Mutating a minibinder against an FeS cluster biogenesis protein

The target, an FeS cluster biogenesis domain-containing protein: MTAPEKVTGVELTEAAQQKASALLAQEGRDDLSLRIAVQPGGCAGLRYQLFFDDRSLDGDLVDEYEGVNLVVDRMSSPYLMGAKIDFADTIESQGFTIDNPNATGSCACGDSFS

The starting minibinder, 66 residues long: PPPFPMSDEERLEMHLVMKRVYRRLAARAGDPAARRQLERLRDLYREEFHGFPDMQAEIEAVLAQQ

Computed backbone of the complex, before any changes:
Amino acid sequence: MTAPEKVTGVELTEAAQQKASALLAQEGRDDLSLRIAVQPGGCAGLRYQLFFDDRSLDGDLVDEYEGVNLVVDRMSSPYLMGAKIDFADTIESQGFTIDNPNATGSCACGDSFS
Amino acid sequence: PPPFPMSDEERLEMHLVMKRVYRRLAARAGDPAARRQLERLRDLYREEFHGFPDMQAEIEAVLAQQ
């Protein structure tokens, strides 16, 4: 099969796309992108940072979806390759989730992983 | 560049994570997508993620094999 057009290597599911697009519509701005990055910290050693950002950094990878652009910085990209950003709306949990095949563990006390 | 600054300790933690990524990529022989990611990782260590020359050399050696 031909390679997909997505350059970040991170999948934004339809549910996550719809939720992010709705949040951006509430902001009333069209210059924001959804950024995902990994930051050292937490009990497992790394944390995800998922936020709307208007910056364009050298080496940023950008994928365009309907209603939202996904941006991954050059430092985070190799670790996030193959990750899936979803949105859960269940009785037990509501919010964005990240399933990263590169992660080897997580901390029960927070959103940390290693 | 990353969207946030990192301390020396945080850089070491990130390097250890990237080393695991490297090992998984290197193990996937013959996958063009994995080779592209190895090239990106080599360039990252060469151009921005300074201080880990052994990792850069190791990635370069793997890329030279085929």

The site was largely made of target loops. The binder's proline-rich N-terminus lay against target Arg35, Ala37, Leu57 and Asp58. Its first helix ran past target Pro40, Leu46 and Tyr79 toward Asn102, and its second covered target Arg74, Met75, Pro78 and Met81. All structures and binding outcomes here were computed, not measured. Each design added binder mutations to the running best, initially the starting sequence.

Scoring glutamate 10 to leucine with phenylalanine 49 to leucine suggested poorer binding. Binder Glu10 had rested on target Pro40, and Phe49 on target Met75. Leucine might seem a fair partner for either nonpolar surface, but the variant could not be placed reliably, leaving no new contacts to interpret.

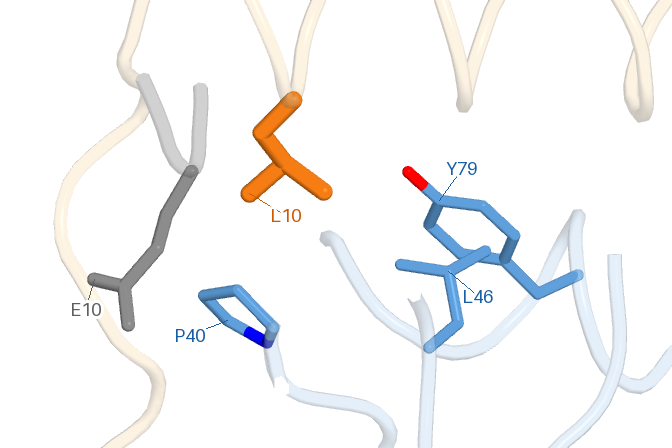
Glutamate 10 to leucine near target Pro40, Leu46 and Tyr79, with the old side chain gray, the new one orange and target residues blue. These views use one predicted model apiece and draw its polar contacts as dashes; the discussion ignores those that don't recur across predictions.

Next came methionine 14 to isoleucine with arginine 40 to aspartate, which was predicted to hurt binding. Binder Met14 had lain against target Val38 and Pro40, while Arg40 only grazed the target. The new pose was uncertain. Branched isoleucine may fit less easily than flexible methionine, though the charge reversal could also be responsible.

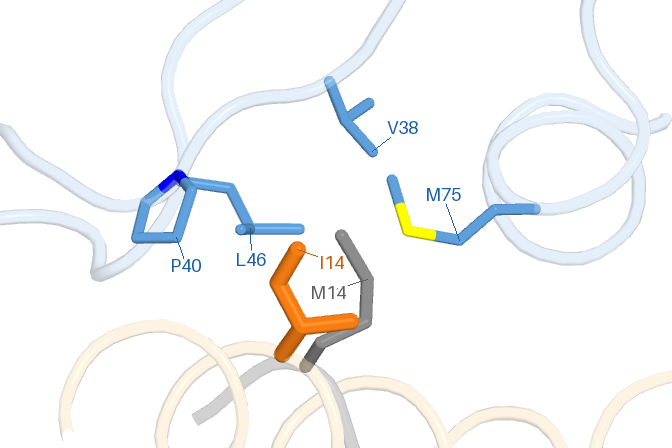
Methionine 14 to isoleucine beside target Val38, Pro40, Leu46 and Met75.

Arginine 24 to glutamate with phenylalanine 49 to glycine seemed, in the model, to hurt binding badly. Binder Arg24 had hydrogen-bonded to the backbone of target Pro101 and Asn102. No dependable complex emerged, but glutamate cannot donate such bonds, and glycine leaves no side chain to cover target Met75.

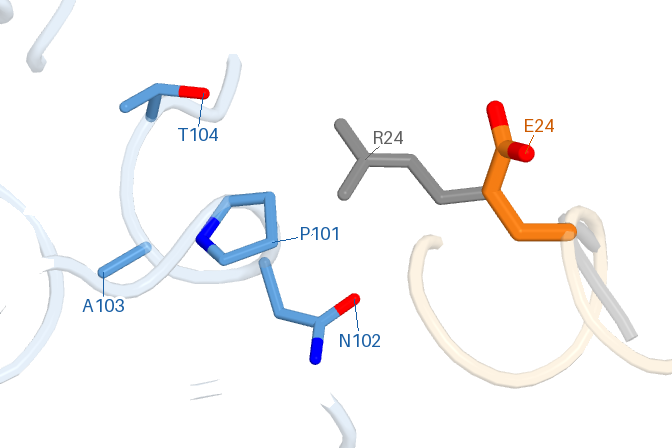
Arginine 24 to glutamate near target Pro101, Asn102 and Thr104.

For arginine 24 to methionine with phenylalanine 49 to isoleucine, the computed verdict was strongly detrimental. Again the placement was unreliable. Methionine keeps much of arginine's length without its hydrogen-bond donors, so both replacements were consistent with a need for those donors, although binder Phe49 was lost each time too.

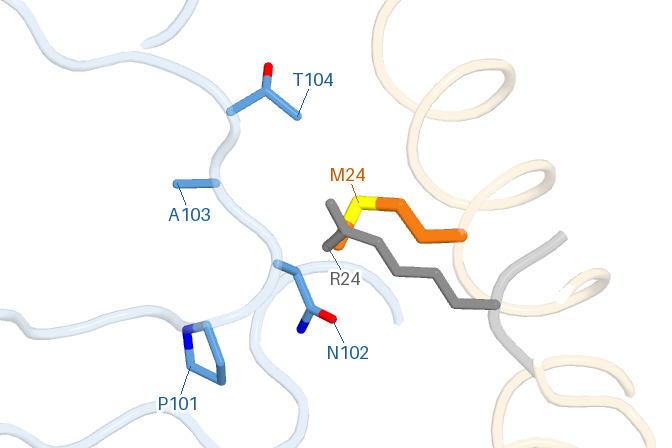
Arginine 24 to methionine near target Pro101, Asn102 and Thr104.

In terms of predicted binding, proline 1 to phenylalanine with methionine 14 to glutamine was a large step backward. Binder Pro1 had sat against target Leu57 and Asp58. Glutamine brought a polar amide to the position facing target Val38 and Pro40, a plausible cost, but the pose was too uncertain to confirm it.

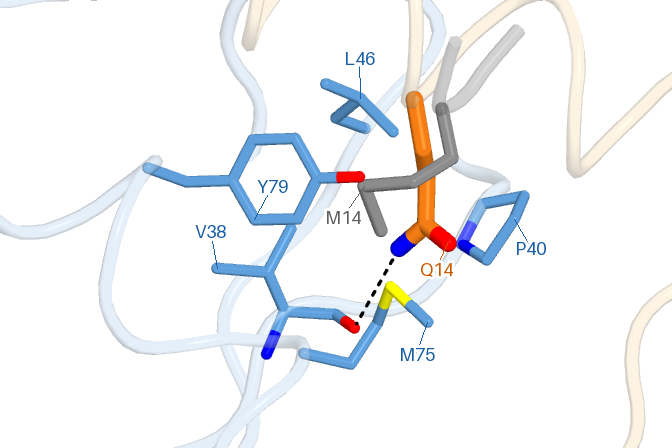
Methionine 14 to glutamine among target Val38, Pro40, Leu46, Met75 and Tyr79.

Scoring glutamate 13 to aspartate with phenylalanine 49 to valine pointed to weaker binding. Binder Glu13 had only brushed target Pro40, Gly41 and Gly45, and the variant found no convincing placement. Aspartate is less favorable in a helix, and valine has less reach toward target Met75; either could have mattered.

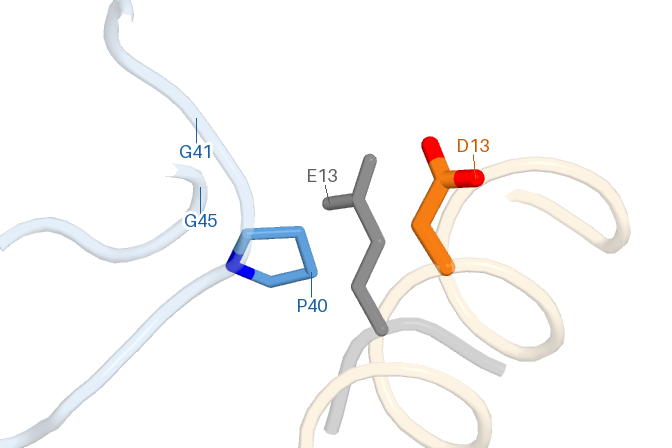
Glutamate 13 to aspartate near target Pro40, Gly41 and Gly45.

Then there was leucine 44 to tyrosine with glutamate 48 to lysine, expected to hurt binding severely. Binder Leu44 had contacted target Arg74 and Met75, and Glu48 had formed a salt bridge with that arginine. With no trustworthy pose, the likely explanations were repulsion between lysine and arginine, crowding by tyrosine, or both.

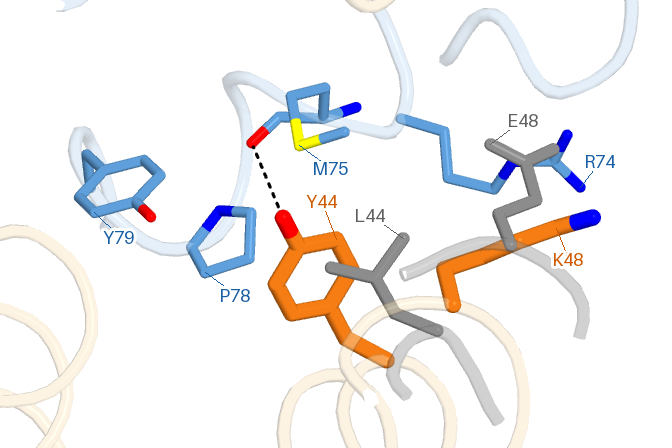
Leucine 44 to tyrosine and glutamate 48 to lysine beside target Arg74, Met75, Pro78 and Tyr79.

Methionine 14 to phenylalanine with valine 21 to lysine appeared to weaken modelled binding. The pair put a rigid ring where methionine had met target Val38 and Pro40, and a charge where valine had met target Pro78 and Tyr79. Neither was an obvious fit, and the complex was poorly defined. The starting sequence remained the running best.

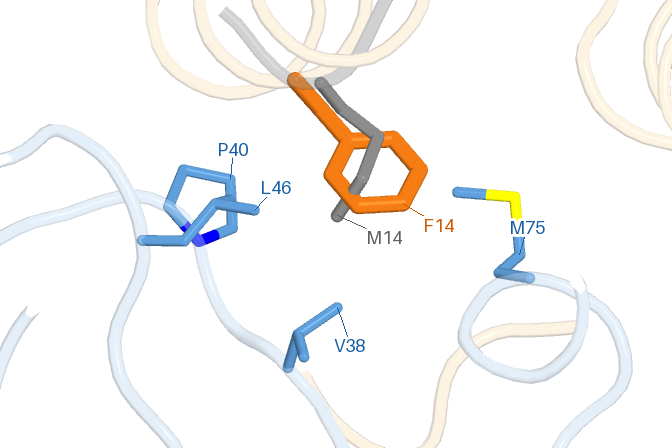
Methionine 14 to phenylalanine beside target Val38, Pro40, Leu46 and Met75.

For glutamate 39 to alanine with glycine 51 to proline, the predicted verdict was strongly beneficial, and this became the running best. Neither position, one in the second helix and one in the following loop, touched the target consistently before or after. Elsewhere, binder Phe4 reached target Met75, and Gln37 gained contact and a backbone hydrogen bond with target Pro78, while Glu47 lost its salt bridge to target Arg74. Alanine favors helices and proline restricts loops, so an indirect effect on the binder's shape was possible, but the contacts did not establish a cause.

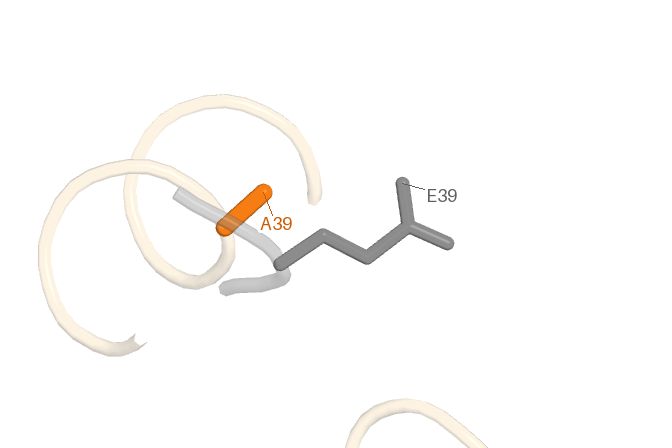
Glutamate 39 to alanine, with no target residue close enough to be drawn.

For predicted binding, phenylalanine 4 to histidine with glutamate 13 to lysine fell far behind the new running best. Binder Phe4 had been lying against target Val38, Gln39 and Met75, whereas Glu13 just skimmed target Pro40. The variant had no reliable pose. A smaller, more polar ring may suit that surface less well, though the lysine could not be cleared of blame.

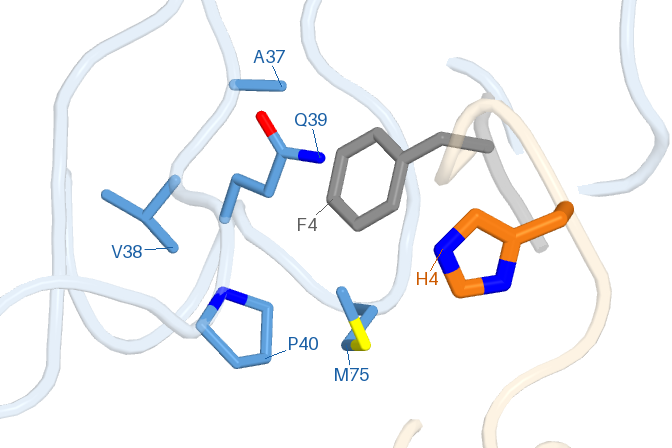
Phenylalanine 4 to histidine, laid onto the earlier pose, near target Val38, Gln39 and Met75.

Scoring proline 1 to tryptophan with glutamine 37 to methionine suggested much poorer binding. Tryptophan traded proline's contacts with target Leu57 and Asp58 for Asp73, Arg74 and Met75, hydrogen-bonding to Asp73, and binder Pro3 lost target Arg35 and Ala37. Methionine still touched target Pro78 and Met81, but gave up glutamine's hydrogen bonds to the Pro78 backbone and Asn102. The new contacts apparently did not repay those losses.

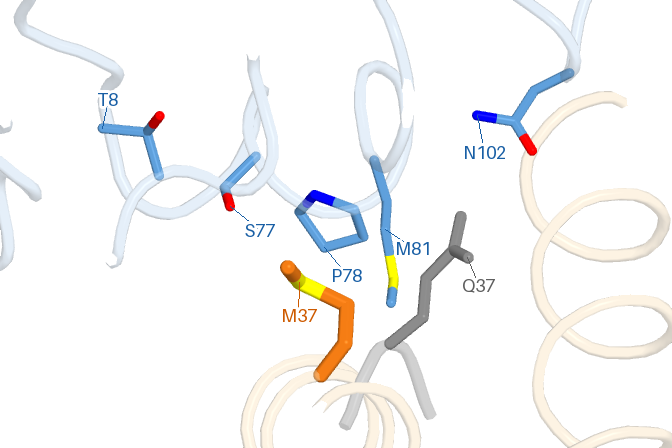
Glutamine 37 to methionine among target Ser77, Pro78, Met81 and Asn102.

Glutamate 10 to leucine then returned, with glutamate 48 to glutamine, and was predicted to hurt binding greatly. The model could not settle on a placement. Glutamine keeps glutamate's size but lacks the charge for a salt bridge with target Arg74. That loss was a plausible cause, but the leucine facing target Pro40 had also appeared in an earlier unfavorable design.

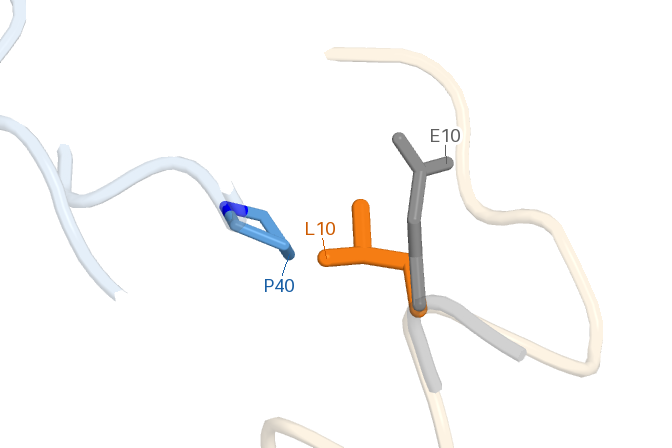
Glutamate 10 to leucine, laid onto the earlier pose, beside target Pro40.

Methionine 18 to glycine with proline 51 back to glycine seemed to help computed binding, and became the running best, still carrying Ala39. Binder Met18 had pressed against target Pro78 and Tyr79; glycine only grazed Tyr79, and position 51 still made no consistent contact. Binder Phe4 exchanged target Val38 and Met75 for Gln49 and Phe51, and Glu13 settled against target Pro40, which Met6 left. Removing bulk may have let the binder reseat itself, although the two mutations were not tested separately.

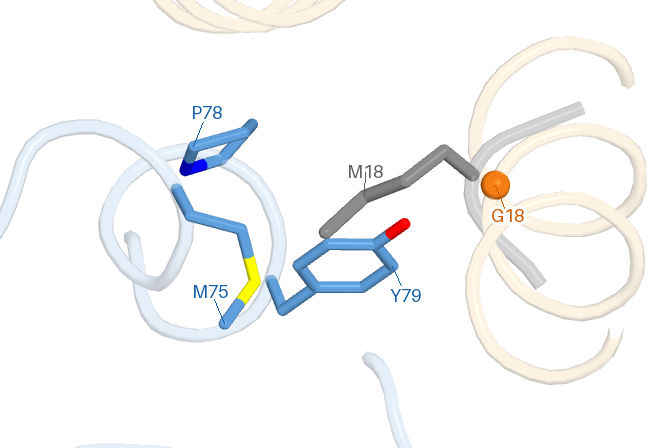
Methionine 18 to glycine near target Met75, Pro78 and Tyr79.

The computed verdict on glutamine 37 to valine with glutamate 47 to aspartate was strongly detrimental. Aspartate made a salt bridge with target Arg74 where glutamate had simply touched it, and valine contacted target Pro78 and Met81. However, the hydrogen bonds to target Pro78 and Asn102 vanished, and binder Pro1 lost target Leu57 and Asp58. As with methionine, the result suggested that nonpolar contact could not replace the Gln37 amide.

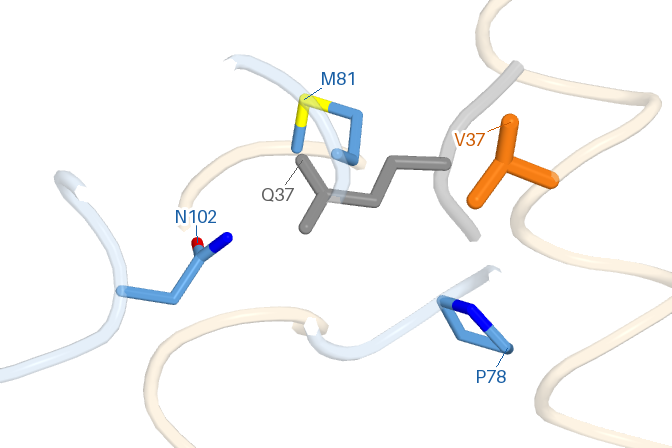
Glutamine 37 to valine beside target Pro78, Met81 and Asn102.

In terms of modelled binding, proline 1 to arginine with proline 2 to tyrosine was a step backward. Arginine replaced the contacts with target Leu57 and Asp58 with a backbone-to-backbone hydrogen bond to Asp58. Tyrosine kept target Met75, added Asp73 and hydrogen-bonded to the Val38 backbone. Binder Pro3 gained target Leu57 but lost Ala37, so the larger residues may have unseated it despite the extra bonds.

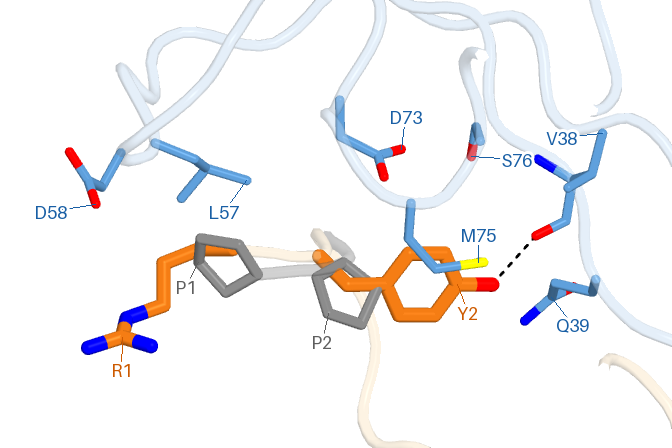
Proline 1 to arginine and proline 2 to tyrosine near target Val38, Leu57, Asp58, Asp73 and Met75.

Scoring proline 1 to serine with proline 2 to alanine suggested essentially unchanged binding, and the running best stayed. Serine made the same backbone bond to target Asp58, while alanine only brushed the Met75 that proline had covered. Binder Pro3 gained target Leu57, this time keeping Ala37. The first two prolines thus looked replaceable by small residues.

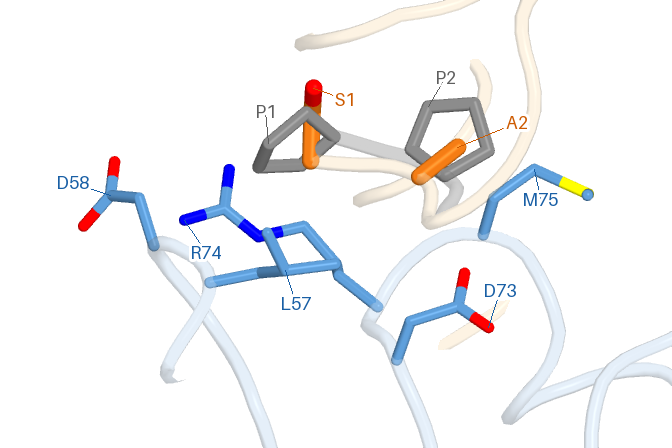
Proline 1 to serine and proline 2 to alanine near target Leu57, Asp58, Asp73 and Met75.

Next was leucine 44 to methionine with glutamate 47 to valine, which left predicted binding about the same and was not kept. Methionine covered target Met75, Pro78 and Tyr79 as leucine had, and valine still touched target Arg74. Position 47 evidently did not need its charge, perhaps because binder Glu48 already supplied the salt bridge.

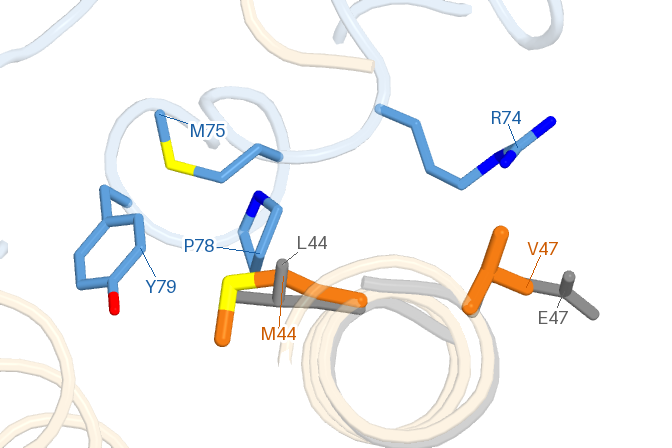
Leucine 44 to methionine and glutamate 47 to valine beside target Arg74, Met75, Pro78 and Tyr79.

Valine 17 to isoleucine with arginine 36 to lysine seemed neutral for modelled binding, and was also left behind. Isoleucine met the same target Gly45, Leu46 and Tyr79, and lysine made firmer contact with target Met81 than arginine had. Both mutations preserved the side chain's character, which probably explains the tolerance.

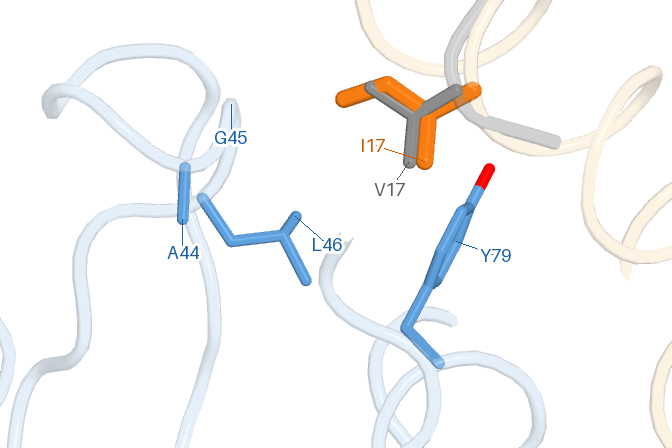
Valine 17 to isoleucine beside target Gly45, Leu46 and Tyr79.

For glutamate 10 to glutamine with glutamate 13 to proline, the predicted verdict was strongly detrimental. Glutamine stayed against target Pro40, but proline lost that contact and only skimmed target Gly45 and Leu46. The binder shifted, and its first three residues lost contacts with target Asp58, Met75 and Arg35. Proline lacks the backbone NH that a helix uses, so distortion of the first helix was a reasonable inference.

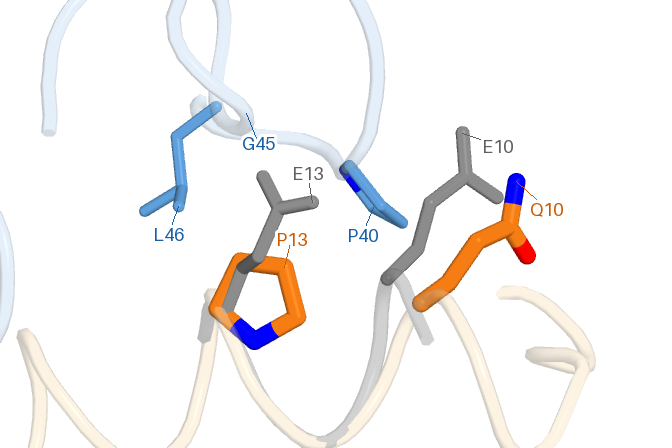
Glutamate 13 to proline and glutamate 10 to glutamine near target Pro40, Gly45 and Leu46, with the old binder laid onto the new pose.

The best design overall differed from the start only by methionine 18 to glycine and glutamate 39 to alanine. It was predicted to bind far better, with a confidently modelled interface.

Its sequence: PPPFPMSDEERLEMHLVGKRVYRRLAARAGDPAARRQLARLRDLYREEFHGFPDMQAEIEAVLAQQ

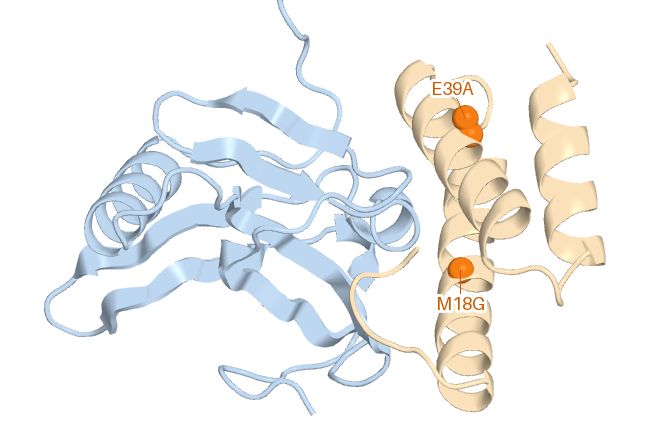
The final complex, with the target pale blue, the binder pale orange and side chains differing from the start as orange spheres.

Because mutations came in pairs, preferences at single positions remain inferences. The predictions favor nonpolar cover for the middle of this site: binder Met14 against target Val38, Pro40, Leu46 and Tyr79, valine or isoleucine at 17, Leu41 against target Pro78, leucine or methionine at 44, and Phe49 against target Met75. At the N-terminus they favor Pro3 seated on target Arg35 and Ala37, and Phe4 reaching target Gln49 and Phe51.

Around that core, they favor specific polar partners: binder Arg24 for the target Asn102 backbone, Gln37 for target Pro78 and Asn102, Arg40 for target Val7 and Ser77, and a negative charge at 48 for target Arg74, with Glu10 and Glu13 retained beside target Pro40. The best model had small residues at binder positions 18 and 39, though neither was shown to help alone. The predictions argue against bulky residues at the N-terminal tip, proline at 13, replacing Met14 or Phe49, and trading the hydrogen bonds of Arg24 or Gln37 for hydrophobic contact.